The target is a Streptomyces protein containing a dATP/dGTP diphosphohydrolase domain, and the sequence used here may cover only that domain. Its binding site is a mostly helical surface, with a hydrophobic patch bordered by charged side chains.

Target sequence: MLREPDTRRPRFDLLGSETVPFGGQLFTPCAALVERGAQKCSSRNWEKADSVAQLERMRASAFRHFMQWLTGETDEDHAAAIVFDLLAAETTAYRIEQRVKNGELGF

The starting design, an 89-residue minibinder: GERRRRRRIRREAREVARELDRVPVRSPGQAELRDIARRILEAVRAGDRAAARRALSEMKDFFATNDVPLPDDLLRVLVRAFMVLFAFL

In silico complex, binder last:
């Protein structure tokens, strides 16, 4: 179930670390990963995902990267990939919920 | 102690293997991941680190080359299998 929107303005200045340089923080490589994906395909292709199968693939991908991250693999930025997969999965879950509410899916 | 910890890990591996055998699979890709996870758990139960590492590499390689949707029940058991493996290694 998706959370109700928080009507208070979030403190985005609290998202990053105050003691780690900007380029060393996770959101920089995460944004770079999204940018590379957009250049390979239509821009923001992950924004079009709206099916349970796509959601399940995103969560499976997050799990794959988690295994690689936790076991010390450095061939990719696995931490950034986990964050991206979770962002994509959550927006896909939101779109599925909206389609159900709109009667667009046979639930 | 270490001996008690090893017994707990092997017991958990048996429990996860039982759950893994009960989870339905809906595609050849899902079946392959279940089979790899089964080999992971078998290696843990046998205390065979080399076999466990080989099976983990097989799982990583399979994910890298196959885009398989994982229903919640299968994903949860695969996560448990990996956590048992990680504690073993």
């Amino acid at each position: 179930m998706l959370r109700e929107p928080d009507t208070r303005r979030p403190r985005f200045d609290l998202l990053g670390s105050e003691t780690v340089p900007f380029g060393g923080q996770l959101f920089t490589p995460c944004a770079a990963l999204v940018e590379r994906g957009a250049q390979k395909c239509s821009s923001r292709n992950w924004e079009k995902a709206d099916s349970v199968a796509q959601l399940e693939r995103m969560r499976a991908s997050a799990f794959r990267h988690f295994m690689q991250w936790l076991t010390g693999e450095t061939d990719e930025d696995h931490a950034a990939a986990i964050v991206f997969d979770l962002l994509a999965a959550e927006t896909t879950a939101y779109r599925i919920e909206q389609r159900v509410k709109n009667g667009e899916l046979g639930f | 102690g270490e001996r008690r910890r090893r017994r707990r890990i092997r017991r958990e591996a048996r429990e996860v293997a039982r759950e893994l055998d009960r989870v339905p699979v809906r595609s050849p890709g899902q079946a392959e991941l279940r089979d790899i996870a089964r080999r992971i758990l078998e290696a843990v139960r046998a205390g065979d680190r080399a076999a466990a590492r080989r099976a983990l590499s097989e799982m990583k390689d399979f994910f890298a080359t196959n885009d398989v949707p994982l229903p919640d029940d299968l994903l949860r058991v695969l996560v448990r299998a990996f956590m048992v493996l990680f504690a073993f290694l």

All structures and outcomes described here come from evaluating computer-built interfaces, and none is measured.

The target's patch consists of A60, F63, F66, M67 and L70. On one side lie E56, R57 and R59, and on the other lie T71 and the acidic loop residues E73, D75 and E76. The binder meets this surface with helix 3, helix 4 and the loop between them. Each variant is made from, and compared with, the best design so far, called the reference. Substitutions always refer to the binder.

## Variant 1: K60S, P71A, F82L

In helix 3 of the binder, K60 donates a hydrogen bond to target T71 and forms a salt bridge with target E73. The binder's loop residue P71 rests against target E56, while its F82, in helix 4, lies among target F63, F66, M67, L70 and T71.

Replacing all three is predicted to be very harmful, and the modelled complex has no reliable arrangement. Serine lacks lysine's charge and reach, and leucine covers less surface than phenylalanine, but the loss cannot be assigned to any one substitution.

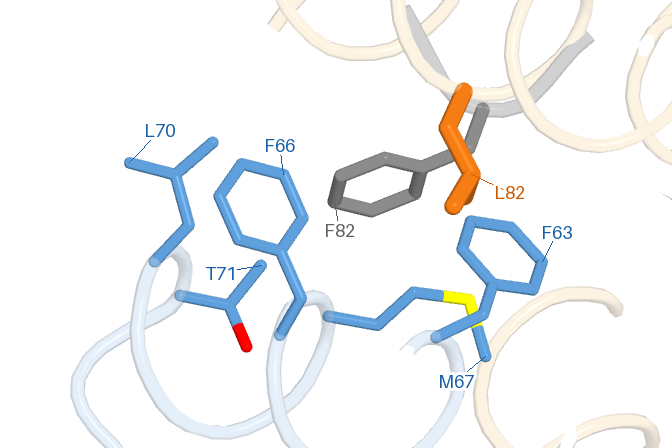
F82L, with the variant overlaid on the reference pose, showing the old side chain in gray, the new one in orange, and target F63, F66, M67, L70 and T71 in blue. Here and below, any dashes link polar atoms that lie close in one sampled model; a bond that most other predictions lack is treated as absent in the text.

## Variant 2: F63Y, V68K, L70F

The binder's own F63, in helix 3, touches target A60, F63, R64 and M67. In the binder's loop, V68 grazes target R57 and A60, and L70 sits against target A60.

This combination is also predicted to be very harmful, leaving the binder's placement uncertain. Possible causes include a hydroxyl on a largely nonpolar surface, a positive charge near target R57, and a bulky ring crowding target A60.

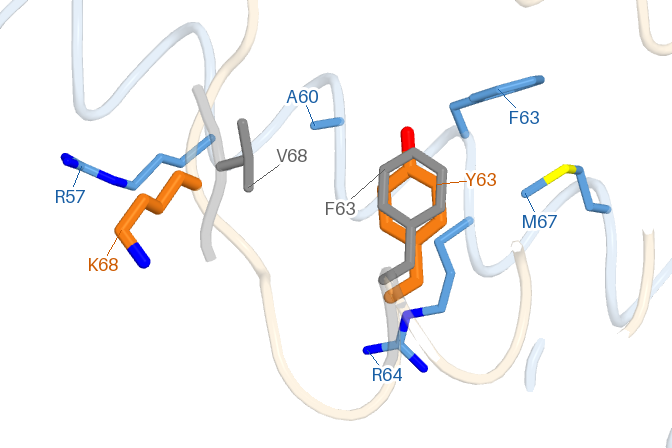
F63Y and V68K overlaid on the reference pose, with target R57, A60, F63, R64 and M67.

## Variant 3: F63Y, V79I

Here F63Y is paired with a substitution in helix 4. Binder F63 lies against target A60, F63, R64 and M67, and binder V79 touches target F63.

Although both changes look conservative, the pair is predicted to be harmful, and no dependable pose emerges. Both tyrosine variants lose ground, which would fit a hydroxyl being buried without a partner. Neither tests F63Y alone, however.

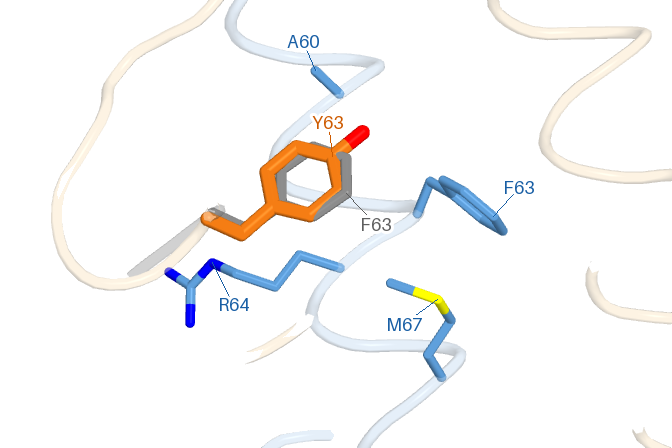
F63Y beside target A60, F63, R64 and M67.

## Variant 4: A64K, V79P, F88L

Binder A64, in helix 3, only brushes target R64. In helix 4, V79 contacts target F63, while F88 makes no lasting contact with the target.

The variant is predicted to be severely harmful, and its binding geometry is unresolved. Proline is the likeliest cause, since it cannot donate the backbone hydrogen bond a helix needs and may distort helix 4 where it faces the patch. The result says little about the other two substitutions.

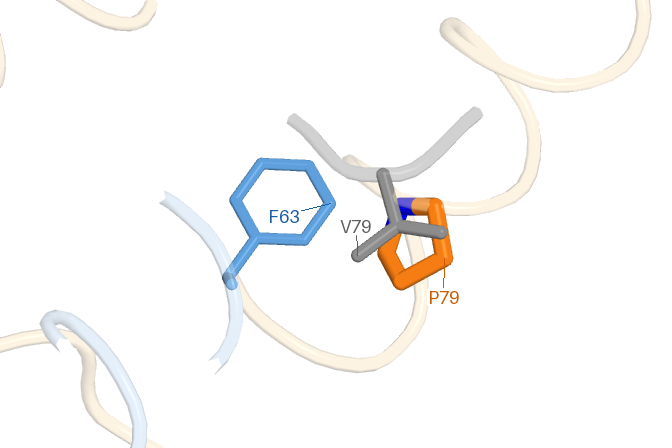
V79P next to target F63.

## Variant 5: D67N, V79I, F82D

In the binder's loop, D67 forms a salt bridge with target R57. Binder V79 meets target F63, and binder F82 spans the patch from target F63 to T71.

Together these substitutions are predicted to be very harmful, with no trustworthy model of the complex. Asparagine gives up the charge that pairs with R57, and aspartate at position 82 would put a carboxylate among nonpolar side chains, at a high cost in lost hydration. Either could contribute.

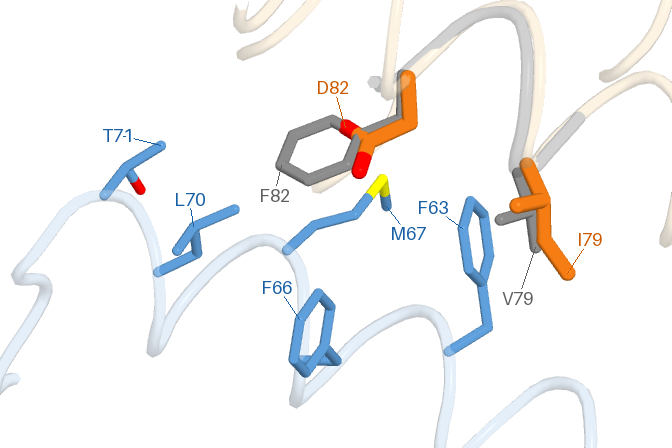
F82D and V79I with target F63, F66, M67, L70 and T71.

## Variant 6: N66H

Binder N66 belongs to the connecting loop and has no persistent contact with the target.

Histidine here is predicted to be harmless, performing about as well as asparagine. It does not engage the target either, which probably explains the neutral result. The substitution is not kept, and the starting design remains the reference.

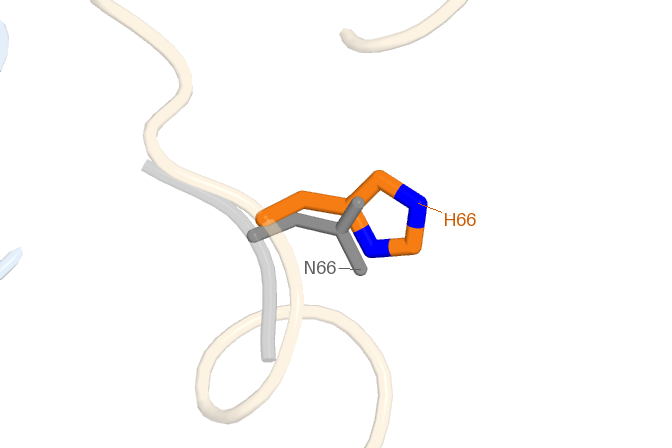
N66H, with no target residue near enough to be drawn.

## Variant 7: F82V

This variant changes only binder F82, whose ring touches target F63, F66, M67, L70 and T71.

The single substitution is predicted to be very harmful, and the binder no longer has a well-defined pose. Valine is hydrophobic, but it is too short to span the same surface and is less favorable in a helix. Position 82 therefore appears to be an anchor that needs size and shape as well as nonpolar character. This could also account for much of the loss in the variants carrying F82L and F82D.

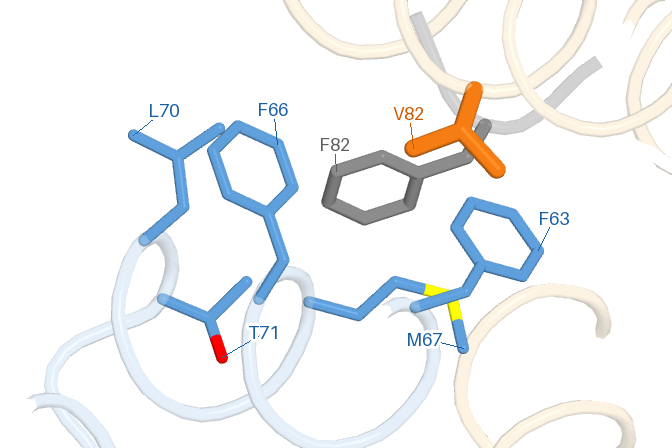
F82V with target F63, F66, M67, L70 and T71.

## Variant 8: M59F

Binder M59, in helix 3, lies against target M67.

Phenylalanine in its place is predicted to be strongly harmful, and no reliable complex is obtained. The reference's modest contact does not explain so large an effect. One possibility is that flexible methionine fits a space where a rigid ring would disturb the interface or the binder's own helix packing.

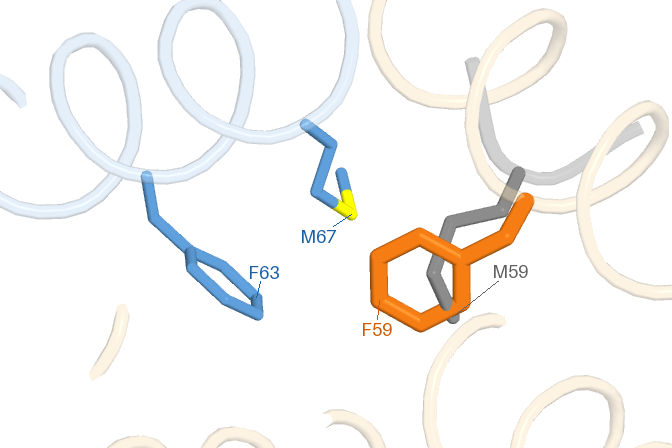
M59F near target F63 and M67.

## Variant 9: F82Y, F86V

Binder F82 covers the target's patch, and binder F86, one turn farther along helix 4, touches target L70 at its edge.

Changing both is predicted to be very harmful and leaves the docking uncertain. Tyrosine keeps the ring at position 82, but its hydroxyl may find neither room nor a partner there. Valine at position 86 shortens the reach toward target L70. The two effects cannot be separated.

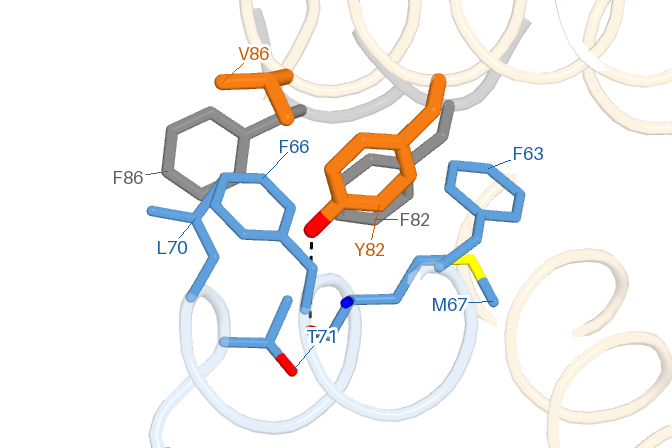
F82Y and F86V with target F63, F66, M67, L70 and T71.

## Variant 10: K60Y, F86Y

Tyrosine replaces both binder K60, the partner of target T71 and E73, and binder F86, the neighbor of target L70.

The double substitution is predicted to be harmful, again without a settled pose. Tyrosine cannot form the salt bridge with E73, a plausible source of the loss, though the added hydroxyl at position 86 may also matter.

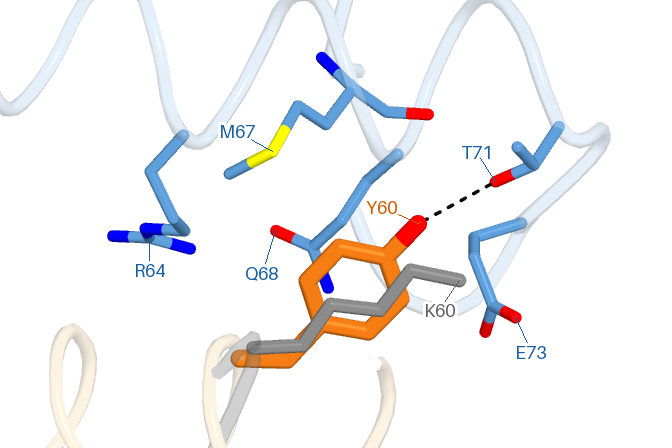
K60Y with target R64, M67, Q68, T71 and E73.

## Variant 11: A64K, V79F

Binder A64 makes only a glancing contact with target R64, and binder V79 touches target F63.

This pair is predicted to be helpful, and the variant becomes the reference. The new F79 keeps the contact with target F63 and extends to target F66, while the new K64 lightly brushes target R64, Q68 and E73. Fuller coverage of the aromatic patch is a likely benefit, and a positive charge near the acidic loop may add to it, but neither substitution is tested alone. The presence of A64K here strengthens the suspicion that proline causes the loss in variant 4.

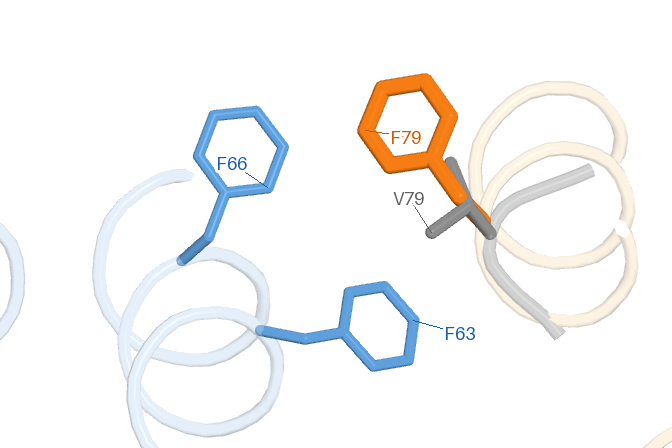
V79F beside target F63 and F66.

## Variant 12: F63M

In the new reference, binder F63 touches target F63, R64 and M67.

Methionine at this position is predicted to be helpful, and it is carried forward. M63 contacts target A60, F63 and R64, giving up M67. Next door, binder K64 now lies against target R64 and forms a salt bridge with target E76. A slimmer, flexible side chain may let helix 3 settle more closely on the target. That reading also fits the poor showing of the variants with the bulkier tyrosine.

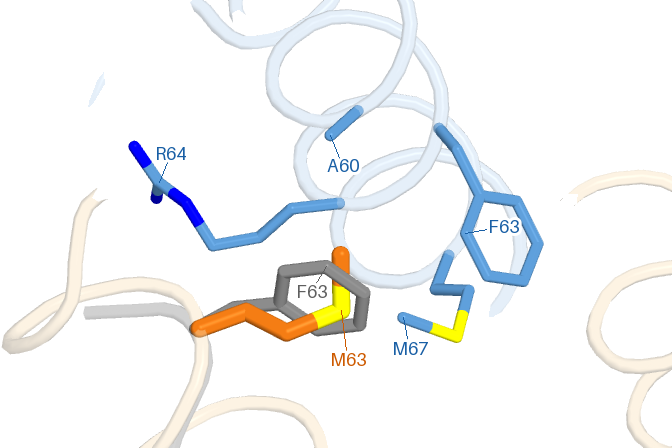
F63M with target A60, F63, R64 and M67.

## Variant 13: K60H, P69Y

Binder K60 now touches target Q68 as well as bonding to T71 and pairing with E73. In the binder's loop, P69 rests against target E56 and R57.

The two substitutions are predicted to be very harmful, and the pose becomes unreliable. Histidine is shorter than lysine and mostly uncharged at neutral pH, so it is a poor substitute in a salt bridge. Removing proline may also loosen the loop.

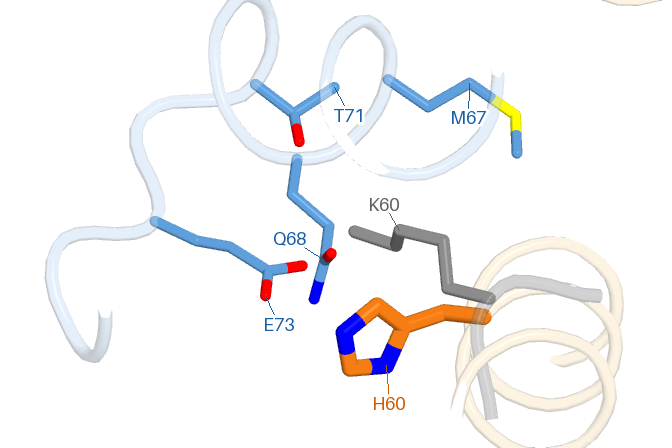
K60H overlaid on the reference pose, with target M67, Q68, T71 and E73.

## Variant 14: K60Y, L70R, D72R

Binder K60 engages target Q68, T71 and E73, and binder L70 sits against target A60. At the start of helix 4, binder D72 forms a salt bridge with target R59.

A very harmful effect is predicted, with no convincing placement of the binder. The variant removes the binder's charged partners for both E73 and R59, and it brings arginines toward a part of the target that already holds R57 and R59. Lost attraction and added repulsion probably both play a part.

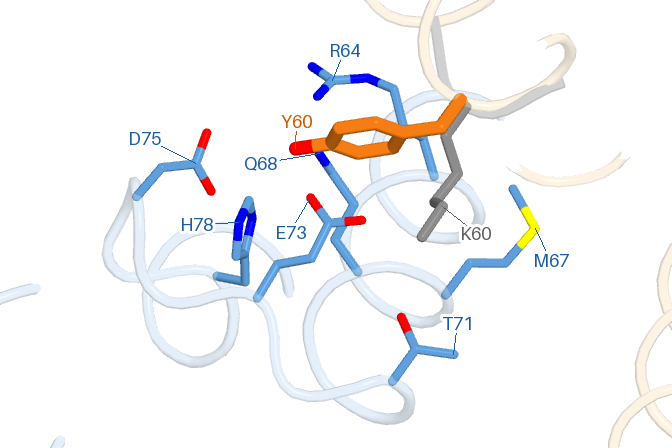
K60Y overlaid on the reference pose, with target residues including Q68, T71, E73 and D75.

## Variant 15: P69I, L75Y

Binder P69 contacts target E56 and R57, while binder L75, in helix 4, touches target F63.

This variant is predicted to be very harmful, and its mode of binding is undetermined. Tyrosine may be too large or polar for the space beside target F63. Both variants lacking P69 fare badly, consistent with proline shaping the loop, although each carries another substitution.

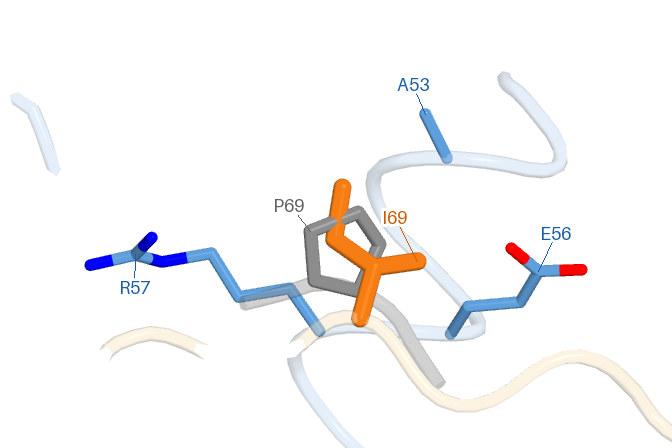
P69I with target A53, E56 and R57.

## Variant 16: R76S, V84T, F86M

All three positions lie in the binder's helix 4. R76 and V84 have no regular contact with the target, whereas F86 now touches target L70 and T71.

The set is predicted to be helpful and becomes the reference. Binder S76 and T84 remain out of contact, and M86 touches target T71 but not L70. These contacts do not explain the gain, which could come from any of the three changes. Position 86 evidently does not require an aromatic ring in this setting.

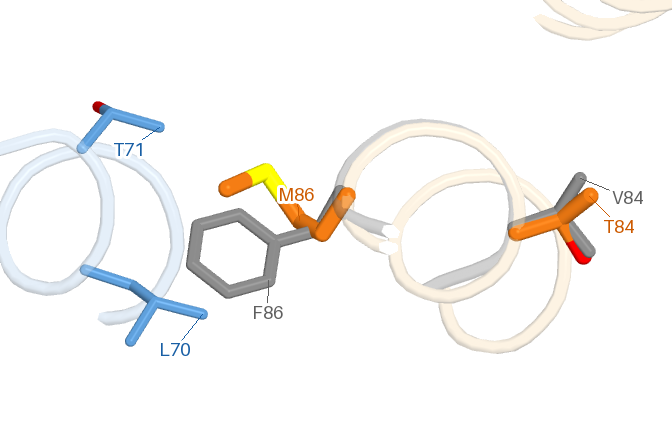
F86M and V84T with target L70 and T71.

## The final design

Variant 16 is the best design overall. It carries F63M, A64K, R76S, V79F, V84T and F86M, and its predicted binding is far better than that of the starting design.

Final sequence: GERRRRRRIRREAREVARELDRVPVRSPGQAELRDIARRILEAVRAGDRAAARRALSEMKDFMKTNDVPLPDDLLSVLFRAFMTLMAFL

The interface is modelled with confidence. In it, binder K64 pairs with target D75 rather than E76, and the backbone of binder L70 forms a hydrogen bond with the backbone of target E56.

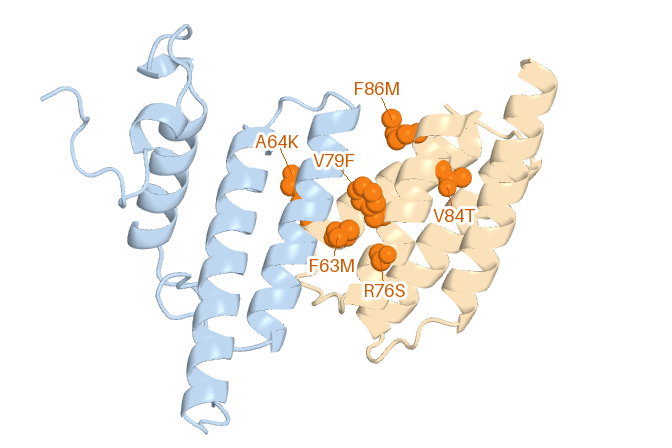
The final complex, with the target in pale blue, the binder in pale orange, and side chains that differ from the start as orange spheres.

## What the target wants from a binder

The predictions favor broad, closely fitted coverage of the hydrophobic patch. Phenylalanine at binder position 82 is the anchor, and every variant that replaces it fares far worse. Around it, binder F79 reaches target F63 and F66, and binder L75 and L78 also meet target F63. In helix 3, methionine is preferred to phenylalanine at both 59 and 63. Methionine also serves at 86, on the edge of the patch.

At the borders, the predictions favor complementary charges: binder lysines at 60 and 64 facing the target's acidic loop, and binder aspartates at 67 and 72 facing target R57 and R59. Between them, binder P69, L70 and P71 hold the loop against target E56, R57 and A60. The evidence for these residues comes from modelled contacts and combined substitutions, so their individual importance is less certain.

The clearest changes to avoid are a small side chain at 82 and a phenylalanine ring at 59. The combined variants also argue against tyrosine or a charge on the hydrophobic patch, proline within helix 4, loss of K60 or P69, and positive charges facing the target's R57 and R59.